# Designing a nanobody against a Methanohalophilus DNA polymerase

A surface crowded with charges asks a binder to cover its nonpolar patches without stranding polar groups or forcing like charges together. This site, on a DNA-directed DNA polymerase from Methanohalophilus (possibly a single domain of it), posed that problem along a largely helical face bordered by a strand and loops.

Target sequence: MPVLDNLADDVIKKTIKRGVSFRQVTLIVITSDFKTQTRNHTLQRAVAEKEILRSNLDKLLTTFLEENKLAIRRIGVRVAGLQEVSSQTTLASYF

Starting nanobody: QVQLQESGGGLVQPGGSLRLSCAASGTIFRFYGMGWYRQAPGKERELVASIYSYGRIKYAESVEGRFTISRDNVKNTLYLQMNSLKPEDTAMYYCRDLMTSSWGQGTQVTVSS

This is the structural model for those sequences.
């Protein structure tokens, strides 16, 4: 769980620095057999909020663990579907 | 798809307590994270407390120690127990599903000085 907090913090810092929001969240998992697997989720609208990112990561990891019994060597997080915050900030500030 | 209905707001004296509830419903609702936010007149909405799957909980510094977030998994209901209320806690309180970013309609909390 702490590793997801650190990854989410890093991603949020980068999105803020770039002035963007994201619409896709991807969990990247390297399992004990050295294979890379991904799980993703697409939001109905782009966001730049840690709470939303973290909740989606919890879902993606939970789903992965229900489907896969191998040990996890490494976890990564990526975001996509980037939009400029100026248009998203206006919409997000009112909703 | 997801509907959120807050209740339990009202008028209370400083030092008093209230318990807010948020019932989650819809054809496809599953808990991964939910939060309480509040918006005072002329201010932006701010996070008050959040609770995630695996039991992680986060509080805003201004409410830590006074407010307690909890969830009833059977009823799909999110709670916010608010103790030692202060006039600065006066706001519209909103429930939010952090998976879908859906908002409730809000419930007013007013702490009279």
């Amino acid at each position: 769980m702490p590793v997801l907090d650190n990854l989410a913090d890093d991603v949020i810092k980068k999105t803020i620095k770039r002035g963007v929001s994201f619409r896709q969240v991807t969990l990247i998992v390297i399992t004990s057999d050295f294979k890379t697997q991904t799980r993703n989720h697409t939001l109905q609208r782009a966001v730049a909020e840690k709470e939303i990112l973290r909740s989606n990561l919890d879902k993606l990891l939970t789903t992965f663990l229900e489907e896969n019994k191998l040990a996890i060597r490494r976890i990564g997080v990526r975001v996509a579907g980037l939009q400029e915050v100026s248009s998203q900030t206006t919409l997000a500030s009112y909703f | 798809q997801v509907q959120l209905q807050e209740s339990g707001g009202g008028l209370v004296q400083p030092g008093g307590s209230l318990r807010l509830s948020c019932a989650a419903s819809g054809t496809i609702f599953r808990f991964y994270g939910m939060g309480w936010y509040r918006q005072a007149p002329g201010k932006e909405r701010e996070l008050v407390a959040s609770i995630y799957s695996y039991g992680r909980i986060k509080y805003a510094e201004s409410v830590e120690g006074r407010f307690t977030i909890s969830r009833d998994n059977v009823k799909n209901t999110l709670y916010l127990q608010m103790n030692s209320l202060k006039p600065e806690d006066t706001a519209m309180y909103y429930c939010r599903d952090l998976m879908t970013s859906s908002w409730g309609q809000g419930t007013q909390v007013t702490v009279s000085s």

All structures and binding effects here were computational predictions, with no experimental measurements behind them. Residues are numbered sequentially along each chain, not by an antibody scheme. Each mutant was built on, and compared with, the current lead: the best design up to that point.

## The CDR1 edge and the helix face

R30N replaced a CDR1 arginine that only grazed the target's Glu66. With asparagine in the sequence, predicted affinity was about unchanged, and the starting design remained the lead. The mutant could not be placed reliably on the target, but the result suggested that the arginine contributed little at this stage.

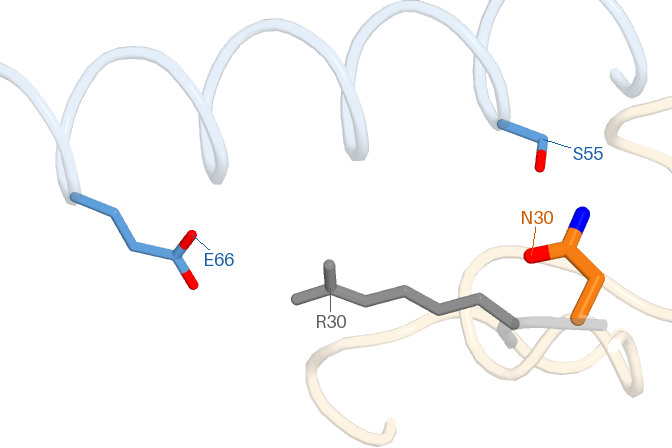
R30N is shown with target Ser55 and Glu66, with the old side chain gray, the new one orange and target residues blue. Only one of the repeated predictions is pictured each time, with dashes for its possible hydrogen bonds; some don't hold up in repeat predictions, and the text doesn't count them.

Y52F removed the hydroxyl from a CDR2 tyrosine lying against the target's Glu51, Arg54 and Ser55. The computed verdict was that binding worsened. The mutant's binding geometry was uncertain. A wholly nonpolar ring may have suited these polar neighbours poorly, though no contact established that.

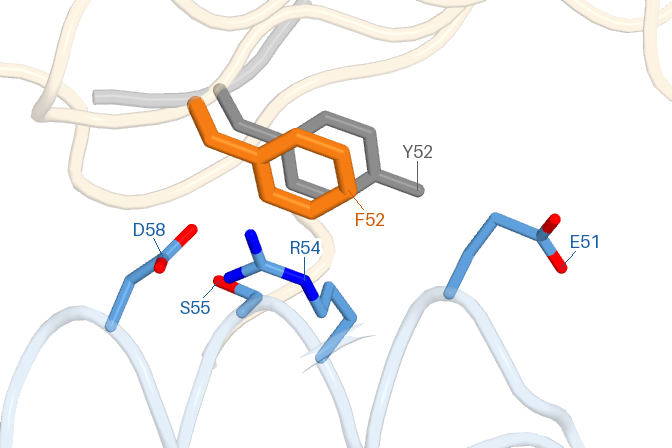
Y52F is shown with target Glu51, Arg54, Ser55 and Asp58.

## CDR3 at the strand and helix

M99W replaced a methionine that touched the target's His41, Asn56 and Lys59 and made a backbone hydrogen bond to Asn56. By the model's reckoning, this mutant was a far stronger binder, and it became the current lead. Tryptophan kept those contacts and also reached target Leu60. Nearby, binder Leu98 gained a backbone hydrogen bond to target Asn56, and binder Ser101 met target Ile52. The broad, rigid indole probably filled the space between strand and helix better than methionine had.

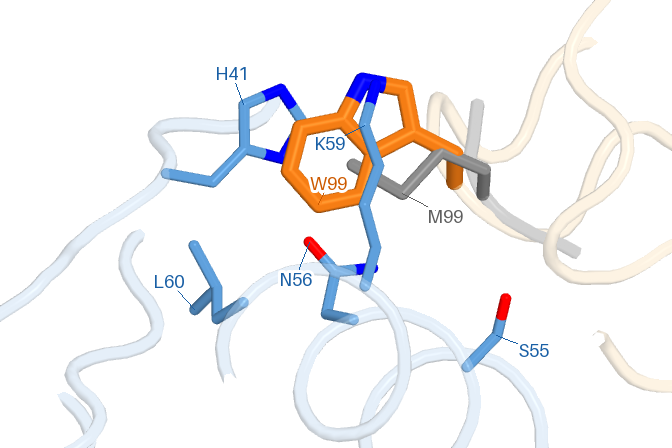
M99W is shown with target His41, Ser55, Asn56, Lys59 and Leu60.

## CDR2 along the helix

Y52L exchanged the tyrosine, now resting on the target's Arg54 and Ser55, for a branched aliphatic residue. The mutant seemed, in the prediction, to bind about as strongly as the lead, and was not kept. Leucine covered the same residues. Binder Tyr37 and Ser50 gained hydrogen bonds to target Glu49 and Glu51, respectively, while CDR3 lost some contacts. Neither ring nor hydroxyl appeared essential here, so the earlier phenylalanine result could not be blamed simply on a missing hydroxyl.

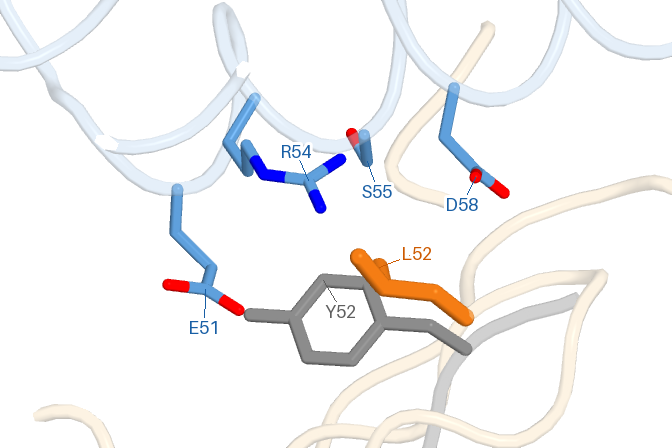
Y52L is shown with target Glu51, Arg54, Ser55 and Asp58.

S53F enlarged a serine that sat just within reach of the target's Asp58 and Thr62. The predicted change in binding was a decrease. Phenylalanine did settle against Thr62, but it may have cost more to put a bulky nonpolar ring near the aspartate than that contact returned.

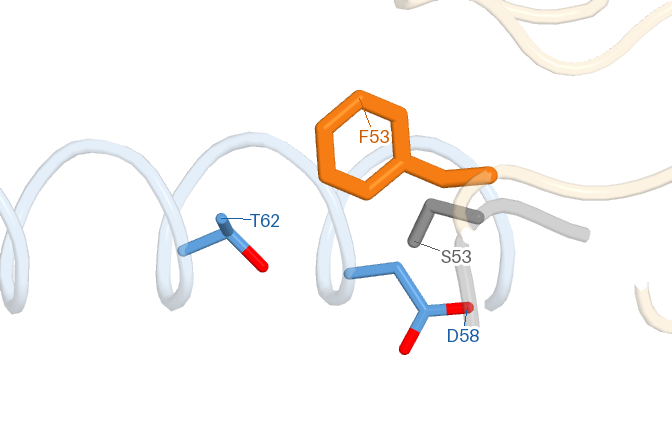
S53F is shown with target Asp58 and Thr62.

## The flanks of CDR3

S101Y put a large aromatic residue in place of the serine touching the target's Ile52. The model marked it as probably a far worse binder. No dependable bound arrangement emerged. The long, rigid ring may not have fitted between Ile52 and the adjacent target loop.

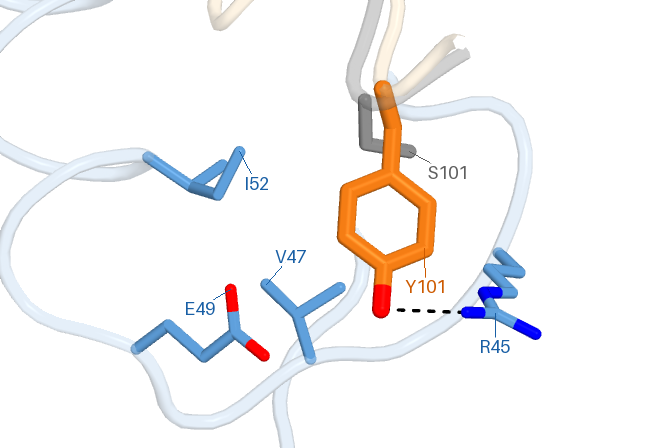
S101Y is shown with target Arg45, Val47, Glu49 and Ile52.

R96Y replaced an arginine that formed a salt bridge with the target's Glu49 and lay against its Ile52. Once tyrosine was in place, expected affinity was much lower. The model could not settle on a complex. Arginine offered both a positive charge for the glutamate and a flexible hydrocarbon stem for the isoleucine, a pairing that tyrosine presumably could not reproduce.

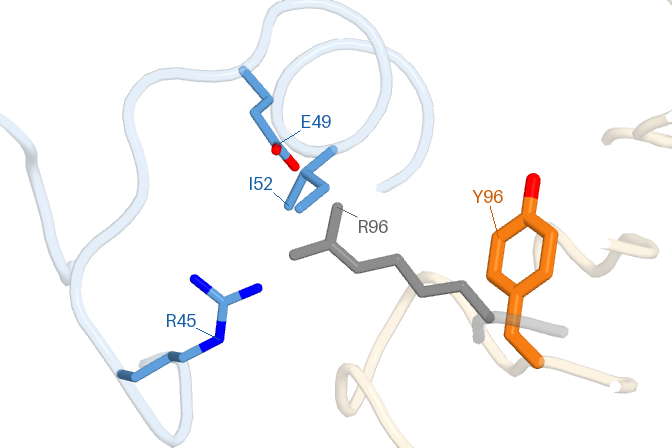
R96Y is shown with target Arg45, Glu49 and Ile52.

## CDR2 among the helix charges

Y54R replaced a tyrosine that leaned on the target's Asp58 and hydrogen-bonded to its Thr62. Binding was predicted to worsen. The nanobody adopted a different pose, in which the new arginine formed salt bridges with target Asp5 and Asp58 but also pressed against the target's own Arg54. That repulsion, together with the loss of the ring at Thr62, may have outweighed the new ion pairs.

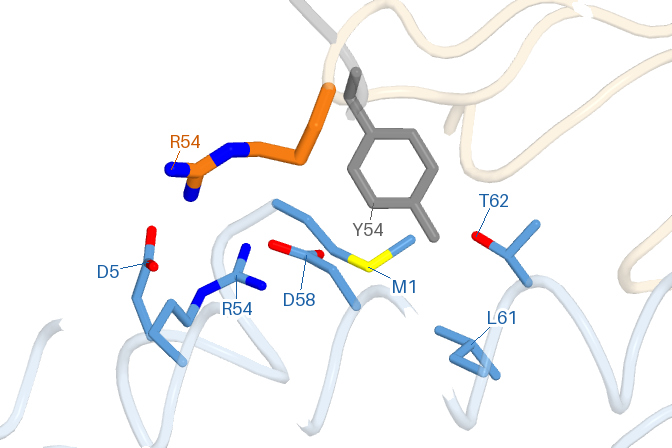
Y54R is shown with target Met1, Asp5, Arg54, Asp58, Leu61 and Thr62.

Y52R introduced a positive charge where tyrosine contacted the target's Arg54 and Ser55. The model rated this mutant a far weaker binder than the lead. Its placement was unreliable, but repulsion from target Arg54 was a plausible cause, given that uncharged leucine had been tolerated in the same lead.

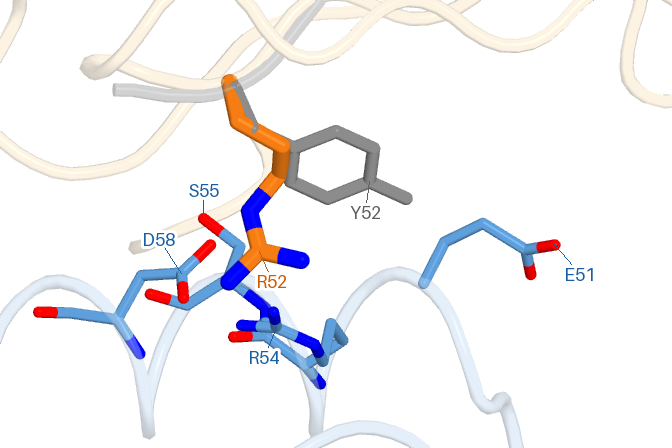
Y52R, laid onto the earlier design's pose, is shown with target Glu51, Arg54, Ser55 and Asp58.

## CDR1 over the helix

Y32K replaced a tyrosine lying across the target's Lys59 and Thr62. The mutant appeared to have about the same computed affinity as the lead, which stayed in place. The new lysine made only glancing contact with Lys59. Binder Trp99 traded its backbone hydrogen bond to target Asn56 for one to His41, and its CDR3 neighbours lost some packing. The tyrosine's contacts were apparently dispensable.

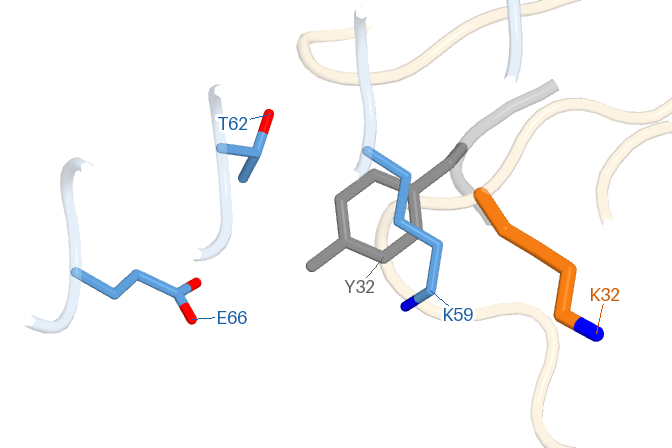
Y32K is shown with target Lys59, Thr62 and Glu66.

Y32F took only the hydroxyl from that tyrosine over target Lys59 and Thr62. Essentially no change in binding was predicted, and the substitution was not carried forward. Phenylalanine preserved both contacts, consistent with a permissive position where the hydroxyl did little.

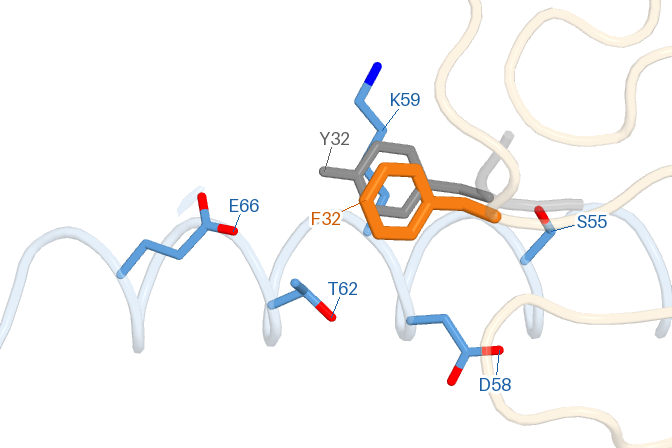
Y32F is shown with target Ser55, Asp58, Lys59, Thr62 and Glu66.

G33I added a branched side chain to a glycine that just brushed the target's Ser55. The prediction was of a probably much poorer binder. No convincing complex was found. Glycine may have been needed to let the helix approach closely, or to allow a loop conformation that isoleucine resisted.

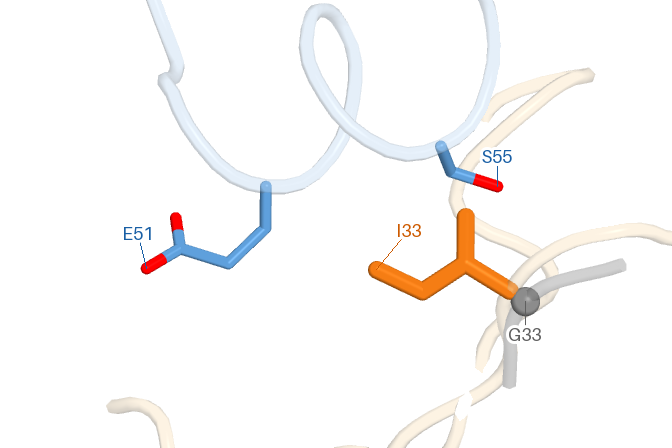
G33I, laid onto the earlier design's pose, is shown with target Glu51 and Ser55.

R30Y replaced the CDR1 arginine, which had no consistent target contact in this lead. With tyrosine there, modelled affinity fell sharply. The mutant's pose was uncertain, and the contacts did not explain the loss. Since asparagine had been tolerated in the starting design, the ring may have been the problem, rather than the missing charge.

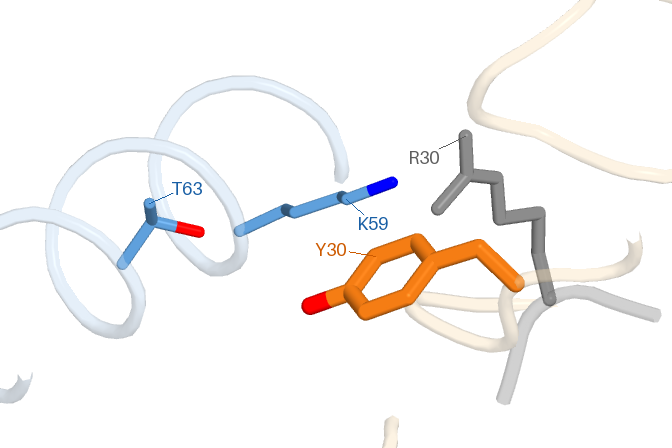
R30Y, laid onto the earlier design's pose, is shown with target Lys59 and Thr63.

## CDR3 around the target's Ile52 and Asn56

S101L substituted leucine for the serine beside the target's Ile52. The computed verdict was greatly improved binding, and the mutant, now M99W+S101L, became the current lead. Leucine touched both Ile52 and the target's loop residue Leu43. Binder Tyr37 and Ser50 gained hydrogen bonds to target Glu49 and Glu51, although some other CDR3 contacts lapsed. Read alongside S101Y, this suggested a small hydrophobic patch that welcomed a compact aliphatic group but not a long aromatic one.

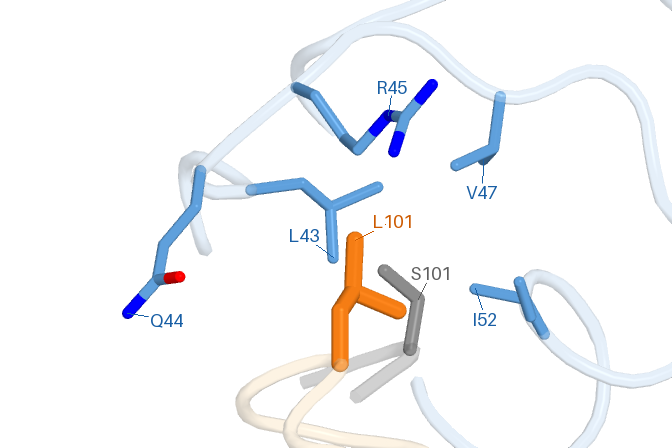
S101L is shown with target Leu43, Gln44, Arg45, Val47 and Ile52.

L98H replaced a leucine that rested on the target's Ser55 and made a backbone hydrogen bond to its Asn56. By the model's estimate, this was a much stronger binder again, and it took over as the lead with all the substitutions kept so far. Histidine retained those contacts, added a hydrogen bond to Ser55 and lay against target Glu51 and Ile52. In CDR2, Tyr52 met target Glu51 and Ser53 formed hydrogen bonds with target Asp58, while framework Tyr37 let go of target Glu49. An imidazole can both pack and hydrogen-bond, which probably suited this partly polar spot.

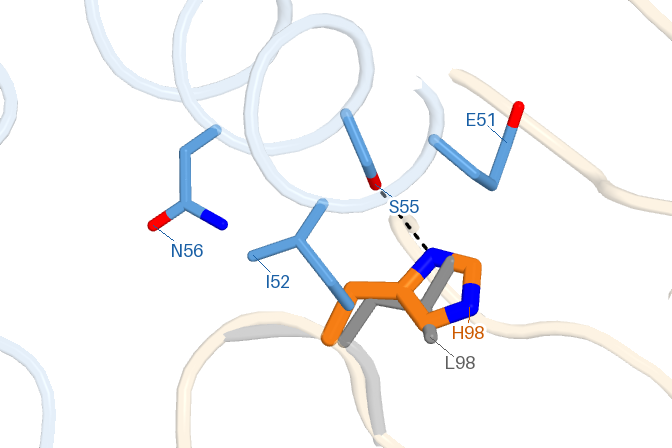
L98H is shown with target Glu51, Ile52, Ser55 and Asn56.

W99F shrank the tryptophan that spanned the target's His41, Asn56, Lys59 and Leu60, with a backbone hydrogen bond to His41. In the calculations, the mutant seemed to bind far less strongly than the lead. Phenylalanine touched target Ser55, Asn56 and Lys59 but no longer reached His41 or Leu60. A salt bridge that the lead had formed between binder Arg30 and target Glu66 also disappeared. As with methionine, the shorter reach suggested that the indole's size mattered, and that aromaticity alone was not enough.

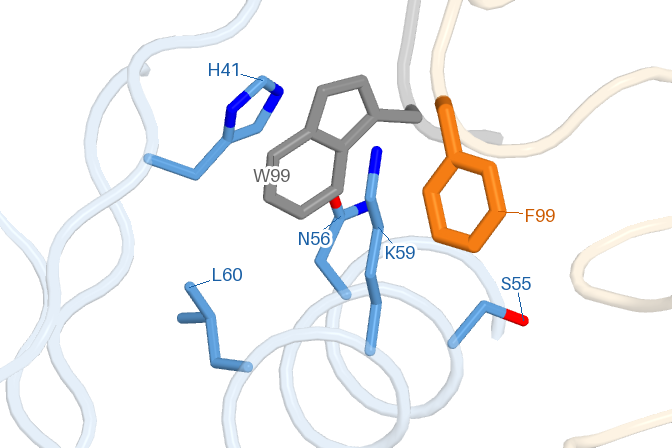
W99F is shown with target His41, Ser55, Asn56, Lys59 and Leu60.

## CDR2 beside the target's Thr62

Y54L replaced the tyrosine, which in this lead lay against the target's Thr62. Predicted binding decreased, and the lead was retained. Leucine contacted target Asp58, Leu61 and Thr62 and made a backbone hydrogen bond to Asp58. CDR1 contacts shifted, however: Phe31 met target Thr62 and Glu66, while Arg30 lost its salt bridge and Tyr32 left target Lys59. Local gains may have come at the neighbouring loop's expense. With Y54R, this pointed to a preference for tyrosine here.

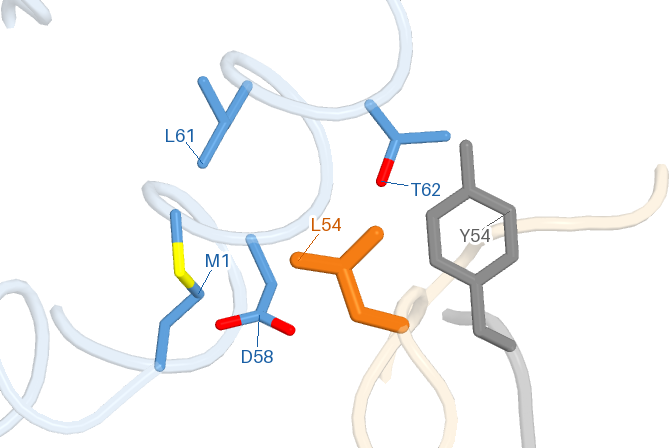
Y54L is shown with target Met1, Asp58, Leu61 and Thr62.

## The whole interface

The best design overall was L98H+M99W+S101L, with every retained substitution in CDR3. It was predicted to bind far better than the starting nanobody, and its interface was modelled with confidence.

Final nanobody: QVQLQESGGGLVQPGGSLRLSCAASGTIFRFYGMGWYRQAPGKERELVASIYSYGRIKYAESVEGRFTISRDNVKNTLYLQMNSLKPEDTAMYYCRDHWTLSWGQGTQVTVSS

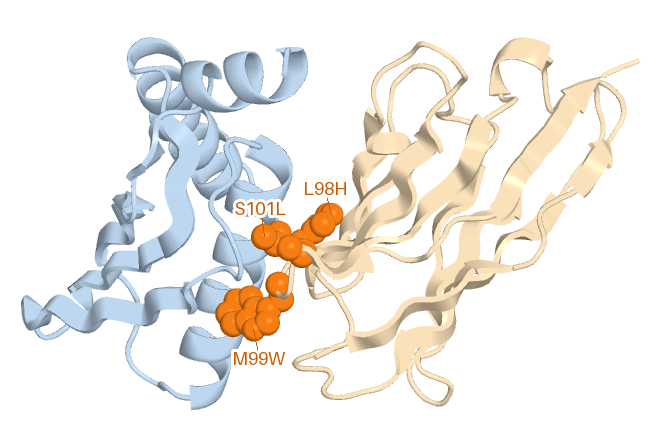
The final complex is shown with the target pale blue, the binder pale orange and the side chains that differ from the start as orange spheres.

The predictions favored an interface carried by CDR3, with each side chain matched to its patch. Binder position 99 wanted tryptophan, large enough to span target His41 and Leu60. Position 101 wanted a compact hydrophobe such as leucine against target Leu43 and Ile52. Position 98 favored histidine, which combined packing with a hydrogen bond to target Ser55, and position 96 favored keeping the arginine paired with target Glu49.

The other loops did best in the predictions when left alone. In the final model, binder Ser50, Tyr52 and Lys58 made polar contacts with target Glu51, Ser53 hydrogen-bonded to target Asp58 and Thr62, and Tyr54 covered Thr62. Binder position 32 tolerated lysine or phenylalanine, and position 52 tolerated leucine but not phenylalanine. The predictions argued against bulk at binder positions 33 and 53, tyrosine at 30, 96 or 101, smaller residues at 99, leucine at 54, and arginine at 52 or 54, near the target's Arg54.